An antibody Fv against a glutaredoxin family protein

The starting design was an antibody Fv, a pair of heavy-chain and light-chain variable domains, and it had no well-defined seat on its target, a glutaredoxin family protein. Every structure and every effect on binding described here was computed, and none was measured.

The target sequence: MSTVTVTLIGKPGCHLCDDAREAIRAVIGGLPAGAPEVRVEELSILDDAELHERYVEDIPVVLVDGRQHTYWRVDQARLRTALLEEDR

The starting design: VH: EVQLVQSGAEVKKPGESLKISCKGSGYTFTSYPIGWVRQMPGKGLEWMGYILPEADTTRYSEKFKVQVTISADKSISTAYLQWSSLKASDTAMYYCARGDSDKSPHGGLAVWGQGTLVTVSS VL: DIVMTQTPLSLSVTPGQPASISCRSSQSLLGVDGYTELHWYLQKPGQSPQLLIYEVSNRFSGVPDRFSGSGSGTDFTLKISRVEAEDVGVYYCMQDLQRPFTFGQGTKVEIK

This is the structural model for those sequences.
Amino acid sequence: MSTVTVTLIGKPGCHLCDDAREAIRAVIGGLPAGAPEVRVEELSILDDAELHERYVEDIPVVLVDGRQHTYWRVDQARLRTALLEEDR
Amino acid sequence: EVQLVQSGAEVKKPGESLKISCKGSGYTFTSYPIGWVRQMPGKGLEWMGYILPEADTTRYSEKFKVQVTISADKSISTAYLQWSSLKASDTAMYYCARGDSDKSPHGGLAVWGQGTLVTVSS
Amino acid sequence: DIVMTQTPLSLSVTPGQPASISCRSSQSLLGVDGYTELHWYLQKPGQSPQLLIYEVSNRFSGVPDRFSGSGSGTDFTLKISRVEAEDVGVYYCMQDLQRPFTFGQGTKVEIK
Repeated sequence: MSTVTVTLIGKPGCHLCDDAREAIRAVIGGLPAGAPEVRVEELSILDDAELHERYVEDIPVVLVDGRQHTYWRVDQARLRTALLEEDR
Repeated sequence: EVQLVQSGAEVKKPGESLKISCKGSGYTFTSYPIGWVRQMPGKGLEWMGYILPEADTTRYSEKFKVQVTISADKSISTAYLQWSSLKASDTAMYYCARGDSDKSPHGGLAVWGQGTLVTVSS
Repeated sequence: DIVMTQTPLSLSVTPGQPASISCRSSQSLLGVDGYTELHWYLQKPGQSPQLLIYEVSNRFSGVPDRFSGSGSGTDFTLKISRVEAEDVGVYYCMQDLQRPFTFGQGTKVEIK
């Protein structure tokens, strides 16, 4: 069984981060049978100085298996495609 | 229906301040980044930076970062481009522009304001 | 910064004949989500720029089908199958894959 990790990088109190979280959950909940298992992790730039320096201007940032997928907004169709892609 | 309407042409002297505006209508203003593009006389287009009004988050091209301030007033659906001290080299047409999707910062600049001509001369 | 290079910088076309404009980027415009963030604009004399083609090959709403875009990676082309008088102006390619967003130098298209 393959597992895909989706990482949401944001901070507490971030409205766009809340929107991104909801979009990620909607995509995962709509995946077809046979799709990879998706593990979601959420990180805060307030907890890690390296994350802050790298991402503060772009939060929320979404990574798929460690590669930056998008920033600020999540397009559900694009994320679904990325999660179902075999050669990611 | 989606429109960006910019403030009128300006004639200024070096050293003066200036704030030009871009009012958005026909859409949810806070959901879309608004960018600014400069066109010097007889020259091409240069992206200056953008603001996402919902988050009050700005990004600048490094070339413009210390020269201008980009801001917005969400209560009147208006973005601004501001100089504290104009130079003759700031003479240009300035456009505001918005993307086509509130779901991605990509996909091109689909909606453009009419432009604001700024002339700076002694 | 991603450098965008257009050729030619000027093009004089007999009405009804085809035109082709090349745009090259200094690095790939393919995003990790599989979309290529290359767009084409037309600025007619005295007007604001207008979006013609987004993401390489998609015509924006209201753009006539005589305009087409193609390419991949770093190498892109805008074609006009039959140039009309209303097509005169300056054409720009632009990338918004990474900041700063950058435009090509522009290609001025004229009717001869």

Residues are numbered sequentially along each chain, without an antibody numbering scheme. Each variant was made from, and compared with, the best design so far, called the template.

1. Light-chain Tyr35→Glu was predicted to weaken binding. The substitution traded an aromatic ring in CDR-L1 for a smaller, negatively charged side chain. Neither design could be placed reliably on the target, so no particular contact explained the loss.

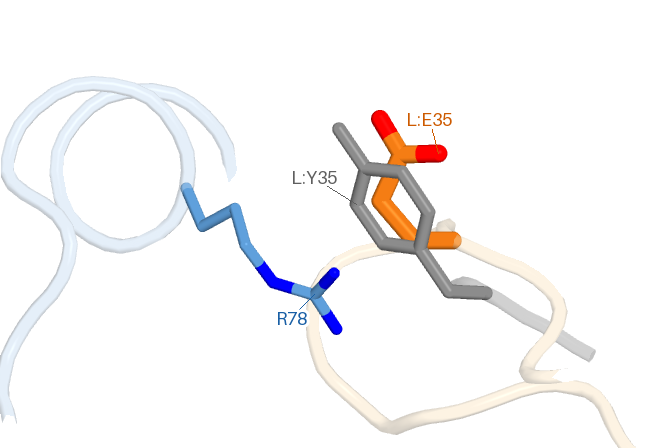
Light-chain Tyr35→Glu is shown with target Arg78, with the old side chain in gray, the new one in orange and the target residue in blue. Each close-up shows one of several predicted models, with close polar atoms joined by dashes; the discussion ignores those that don't recur across predictions.

2. Heavy-chain Glu54→Asn underperformed in silico. This CDR-H2 side chain became shorter and lost its charge while staying polar. With the binding geometry uncertain before and after, either length or charge might have mattered.

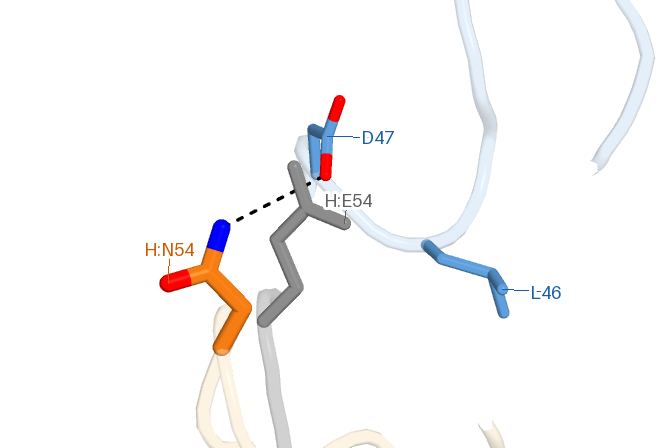
Heavy-chain Glu54→Asn appears with target Leu46 and Asp47, the old binder laid onto the new pose.

3. With light-chain Asp33→Thr, the modelled interaction got weaker. Threonine put a neutral, branched side chain where CDR-L1 had carried a carboxylate. The complex remained too uncertain to assign a partner to either residue.

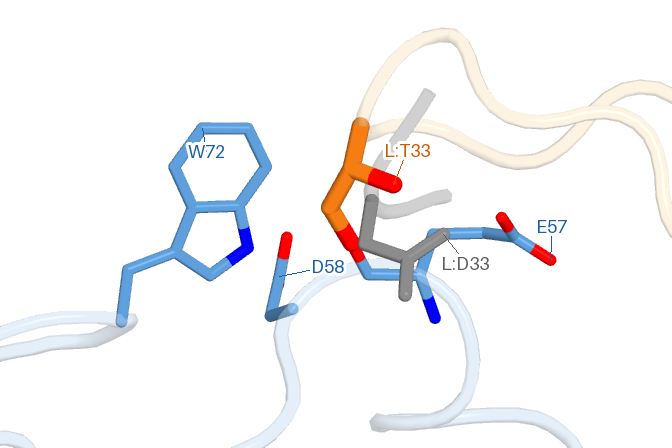
Light-chain Asp33→Thr is drawn with target Glu57, Asp58 and Trp72, the old binder superimposed on the new pose.

4. Heavy-chain Glu54→Gln was inferior by the score. Glutamine kept nearly the size and shape of glutamate, which suggested that the negative charge was the useful feature, although there were no dependable contacts to confirm it.

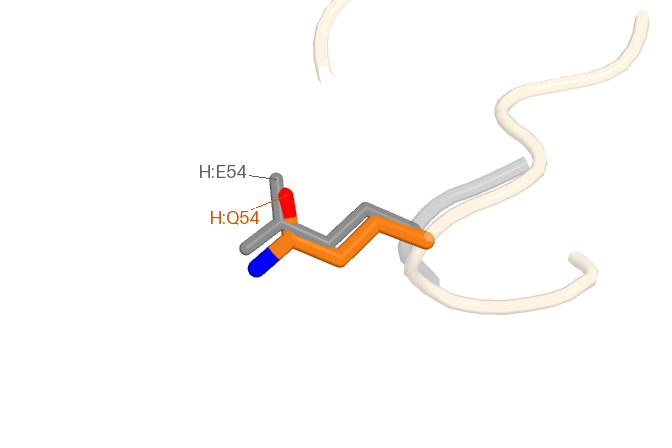
Heavy-chain Glu54→Gln is shown with the old binder laid onto the new pose and no target residue near enough to draw.

5. Heavy-chain Glu54→Ile was predicted to diminish binding, and the placement stayed unresolved. A hydrophobic side chain had now joined two amides in falling short of glutamate. All three removed the charge, making that the simplest inference.

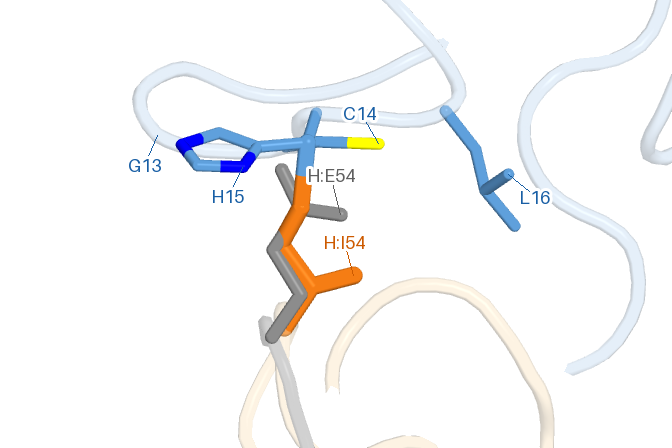
Heavy-chain Glu54→Ile appears with target Gly13, Cys14, His15 and Leu16, the old binder overlaid on the new pose.

6. Light-chain Asp33→Ser underperformed the template in silico, again without a trustworthy pose. Since serine is unbranched, threonine's branching was unlikely to be the whole problem at this position. Loss of the carboxylate fitted both results.

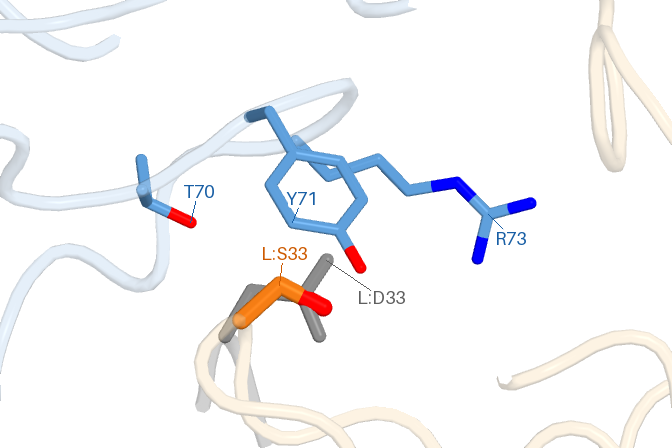
Light-chain Asp33→Ser is shown with target Thr70, Tyr71 and Arg73, the old binder laid onto the new pose.

7. Light-chain Asp33→Tyr made the modelled interaction weaker. The ring offered more surface for packing, yet the Fv still found no settled orientation. Small and large neutral replacements had both lost ground, pointing to a preference for the acid.

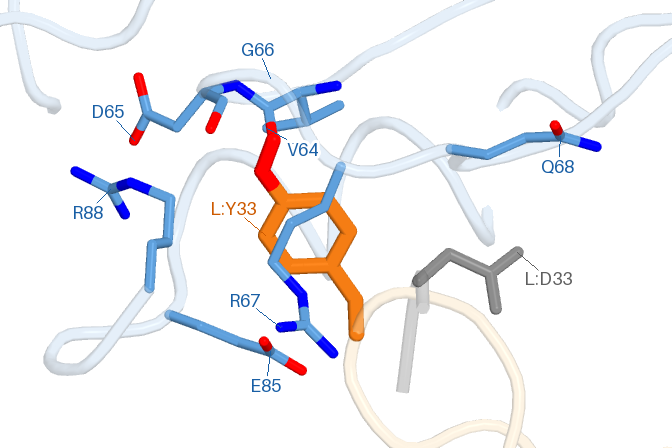
Light-chain Asp33→Tyr appears with target residues including Val64, Arg67, Glu85 and Arg88, the old binder superimposed on the new pose.

8. Heavy-chain Lys103→Thr was predicted to weaken binding. A long, flexible, positive side chain in CDR-H3 became short and branched. That could have altered the loop's shape as well as its charge, but the structures were too uncertain to give a reason.

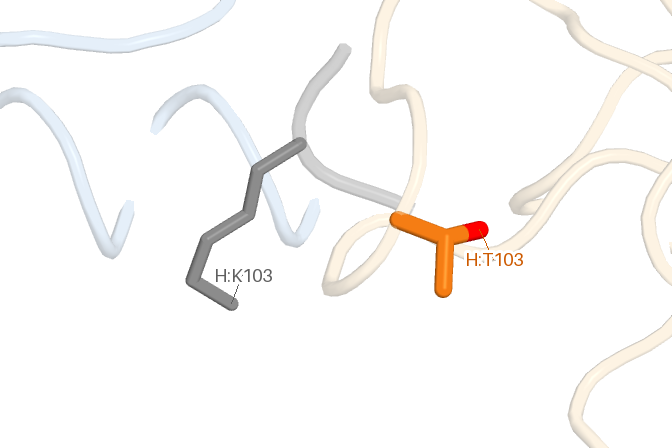
Heavy-chain Lys103→Thr is shown with the old binder overlaid on the new pose and no target residue within drawing range.

9. Heavy-chain His106→Tyr was inferior to the template by the score. This CDR-H3 position stayed aromatic but became larger and lost its ring nitrogens. No reliable contacts explained the result, and the starting design remained the template.

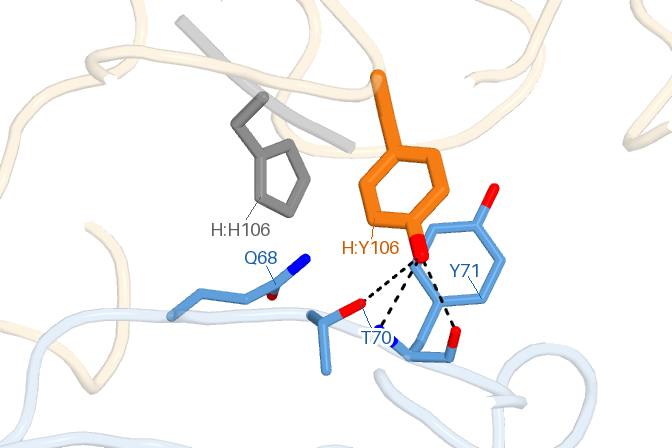
Heavy-chain His106→Tyr is drawn with target Gln68, Thr70 and Tyr71, the old binder laid onto the new pose.

10. Heavy-chain Asp102→Lys left predicted binding about the same. Unlike the template, this variant could be placed on the target, with the backbone of Lys102 in CDR-H3 hydrogen-bonded to target Arg73. Such a bond needs no particular side chain, which may be why a charge reversal was tolerated. The substitution was not carried forward.

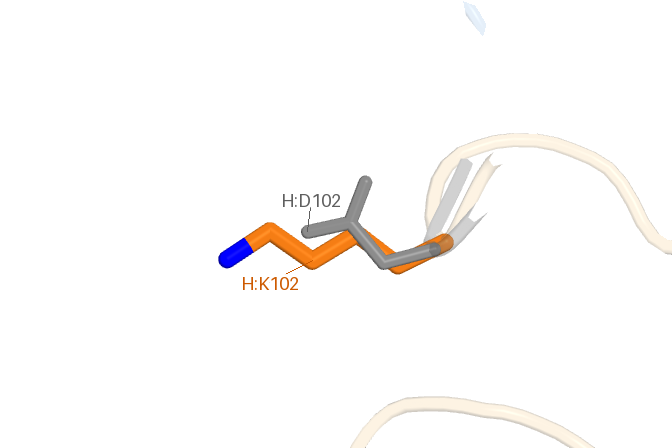
Heavy-chain Asp102→Lys is shown with no target residue close enough to draw.

11. Light-chain Arg99→His was predicted to boost binding greatly. Where the template had no clear pose, the variant set this CDR-L3 histidine against target Tyr71 and also formed a hydrogen bond to it. A compact ring with polar nitrogens suits a tyrosine in both respects. Arginine may have been too long, or its charge unwelcome on a target face bearing several arginines. This variant became the template.

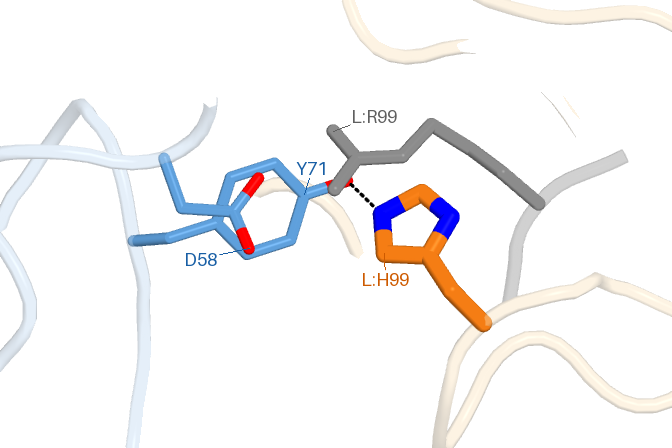
Light-chain Arg99→His appears with target Asp58 and Tyr71.

12. Heavy-chain Thr57→Asn outperformed the new template in silico. Threonine in CDR-H2 had rested against target Trp72. Asparagine kept that contact and added a hydrogen bond to the backbone of target Ile59, plausibly because its amide reached farther than a hydroxyl. Elsewhere, light-chain Val32 gained packing against target Val64, which may also have contributed. Asn57 was kept alongside light-chain His99.

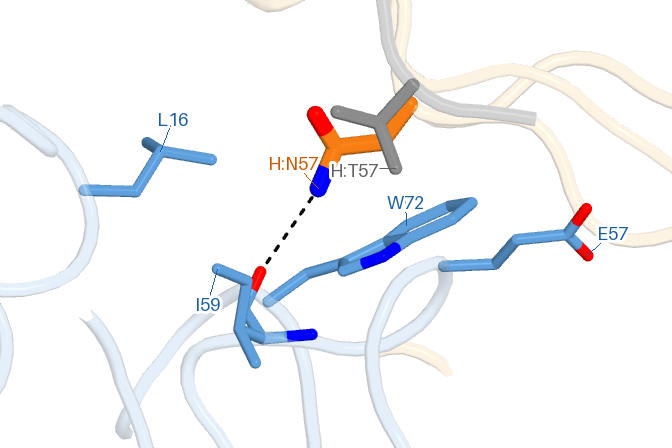
Heavy-chain Thr57→Asn is shown with target Leu16, Glu57, Ile59 and Trp72.

13. With light-chain Phe101→His, the modelled interaction got stronger. Phenylalanine in CDR-L3 had only grazed target Tyr71, whereas histidine hydrogen-bonded to it, giving that tyrosine another polar partner. Heavy-chain Pro33 lost its packing against target Trp72, but the new bond apparently outweighed that cost. His101 joined the template.

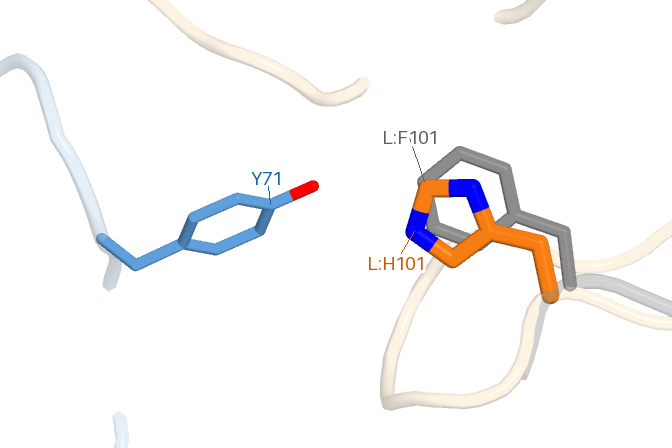
Light-chain Phe101→His is drawn with target Tyr71.

14. Light-chain Gly31→Ser was predicted to diminish binding. Glycine in CDR-L1 had brushed target Arg67, and serine made similarly faint contact with target His69 and Arg78. These contacts did not explain the loss. Glycine permits backbone angles that other residues resist, so the loop may have needed that freedom. The template kept its glycine.

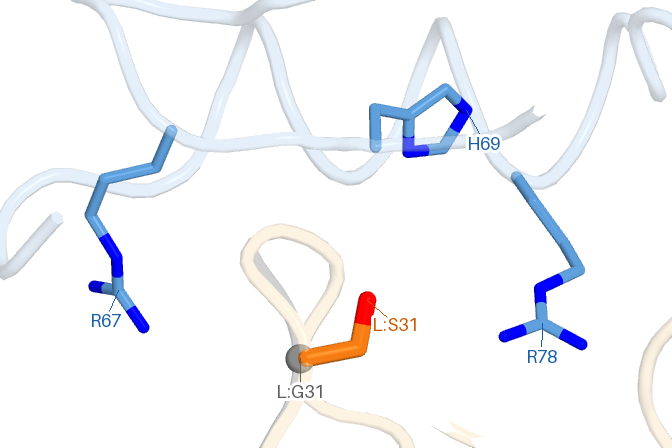
Light-chain Gly31→Ser appears with target Arg67, His69 and Arg78.

15. Heavy-chain Asn57→Tyr was far inferior by the score. Tyrosine still lay against target Trp72 and also reached target Leu16, while heavy-chain Pro33 regained its contact with that tryptophan. However, the hydrogen bond to the backbone of target Ile59 disappeared. Threonine and tyrosine both lacked that bond and both trailed asparagine, suggesting that it mattered more than extra packing. The ring's bulk may have added to the penalty. Asn57 stayed.

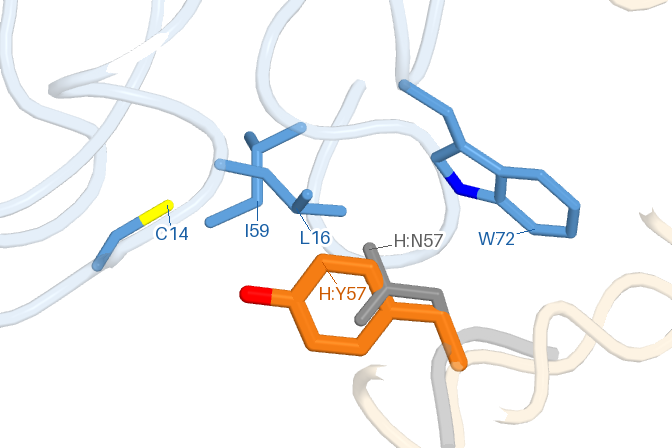
Heavy-chain Asn57→Tyr is shown with target Cys14, Leu16, Ile59 and Trp72.

The best design overall was variant 13, carrying heavy-chain Thr57→Asn and light-chain Arg99→His/Phe101→His. It was far superior to the start by the score, and its interface was predicted with confidence.

Its sequence: VH: EVQLVQSGAEVKKPGESLKISCKGSGYTFTSYPIGWVRQMPGKGLEWMGYILPEADNTRYSEKFKVQVTISADKSISTAYLQWSSLKASDTAMYYCARGDSDKSPHGGLAVWGQGTLVTVSS VL: DIVMTQTPLSLSVTPGQPASISCRSSQSLLGVDGYTELHWYLQKPGQSPQLLIYEVSNRFSGVPDRFSGSGSGTDFTLKISRVEAEDVGVYYCMQDLQHPHTFGQGTKVEIK

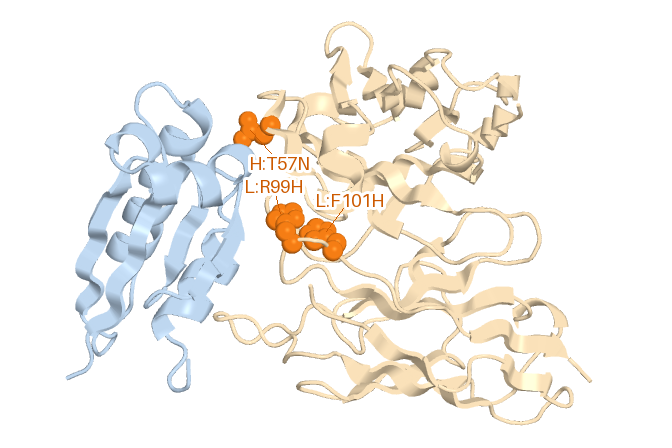
The whole final complex is shown with the target in pale blue, the binder in pale orange and the side chains that differ from the start as orange spheres.

What, then, did this target want from a binder? The predictions favored compact hydrogen-bonding side chains around its adjacent aromatic residues, Tyr71 and Trp72. Target Tyr71 was best served by histidines at light-chain positions 99 and 101, with heavy-chain Pro105 and His106 packed against it. At heavy-chain position 57, asparagine could both touch target Trp72 and bond to the target backbone. Heavy-chain Tyr50, Leu52 and Arg59 supplied further packing against the tryptophan.

Around this center, the predictions favored complementary charges. In the final model, light-chain Asp33, Glu37 and Glu55 formed salt bridges with target Arg78, and light-chain Tyr35 lay against it. Heavy-chain Glu54 paired with target Arg73, despite the like charge of target Asp19 nearby. These pairings offered a likely reason why every neutral replacement of light-chain Asp33 or heavy-chain Glu54 fell short, though those were tried before the pose was defined. Heavy-chain Arg59 and Lys65, neither of which was varied, met target Glu57, and the arginine also reached target Asp58.

The predictions argued against arginine at light-chain position 99, a bulky ring at heavy-chain position 57, and neutralizing either tested acid. They also favored keeping light-chain Gly31 and Tyr35 and heavy-chain Lys103 and His106, each on the evidence of a single replacement. Above all, they favored well-placed hydrogen bonds beside the target's aromatic pair over added bulk.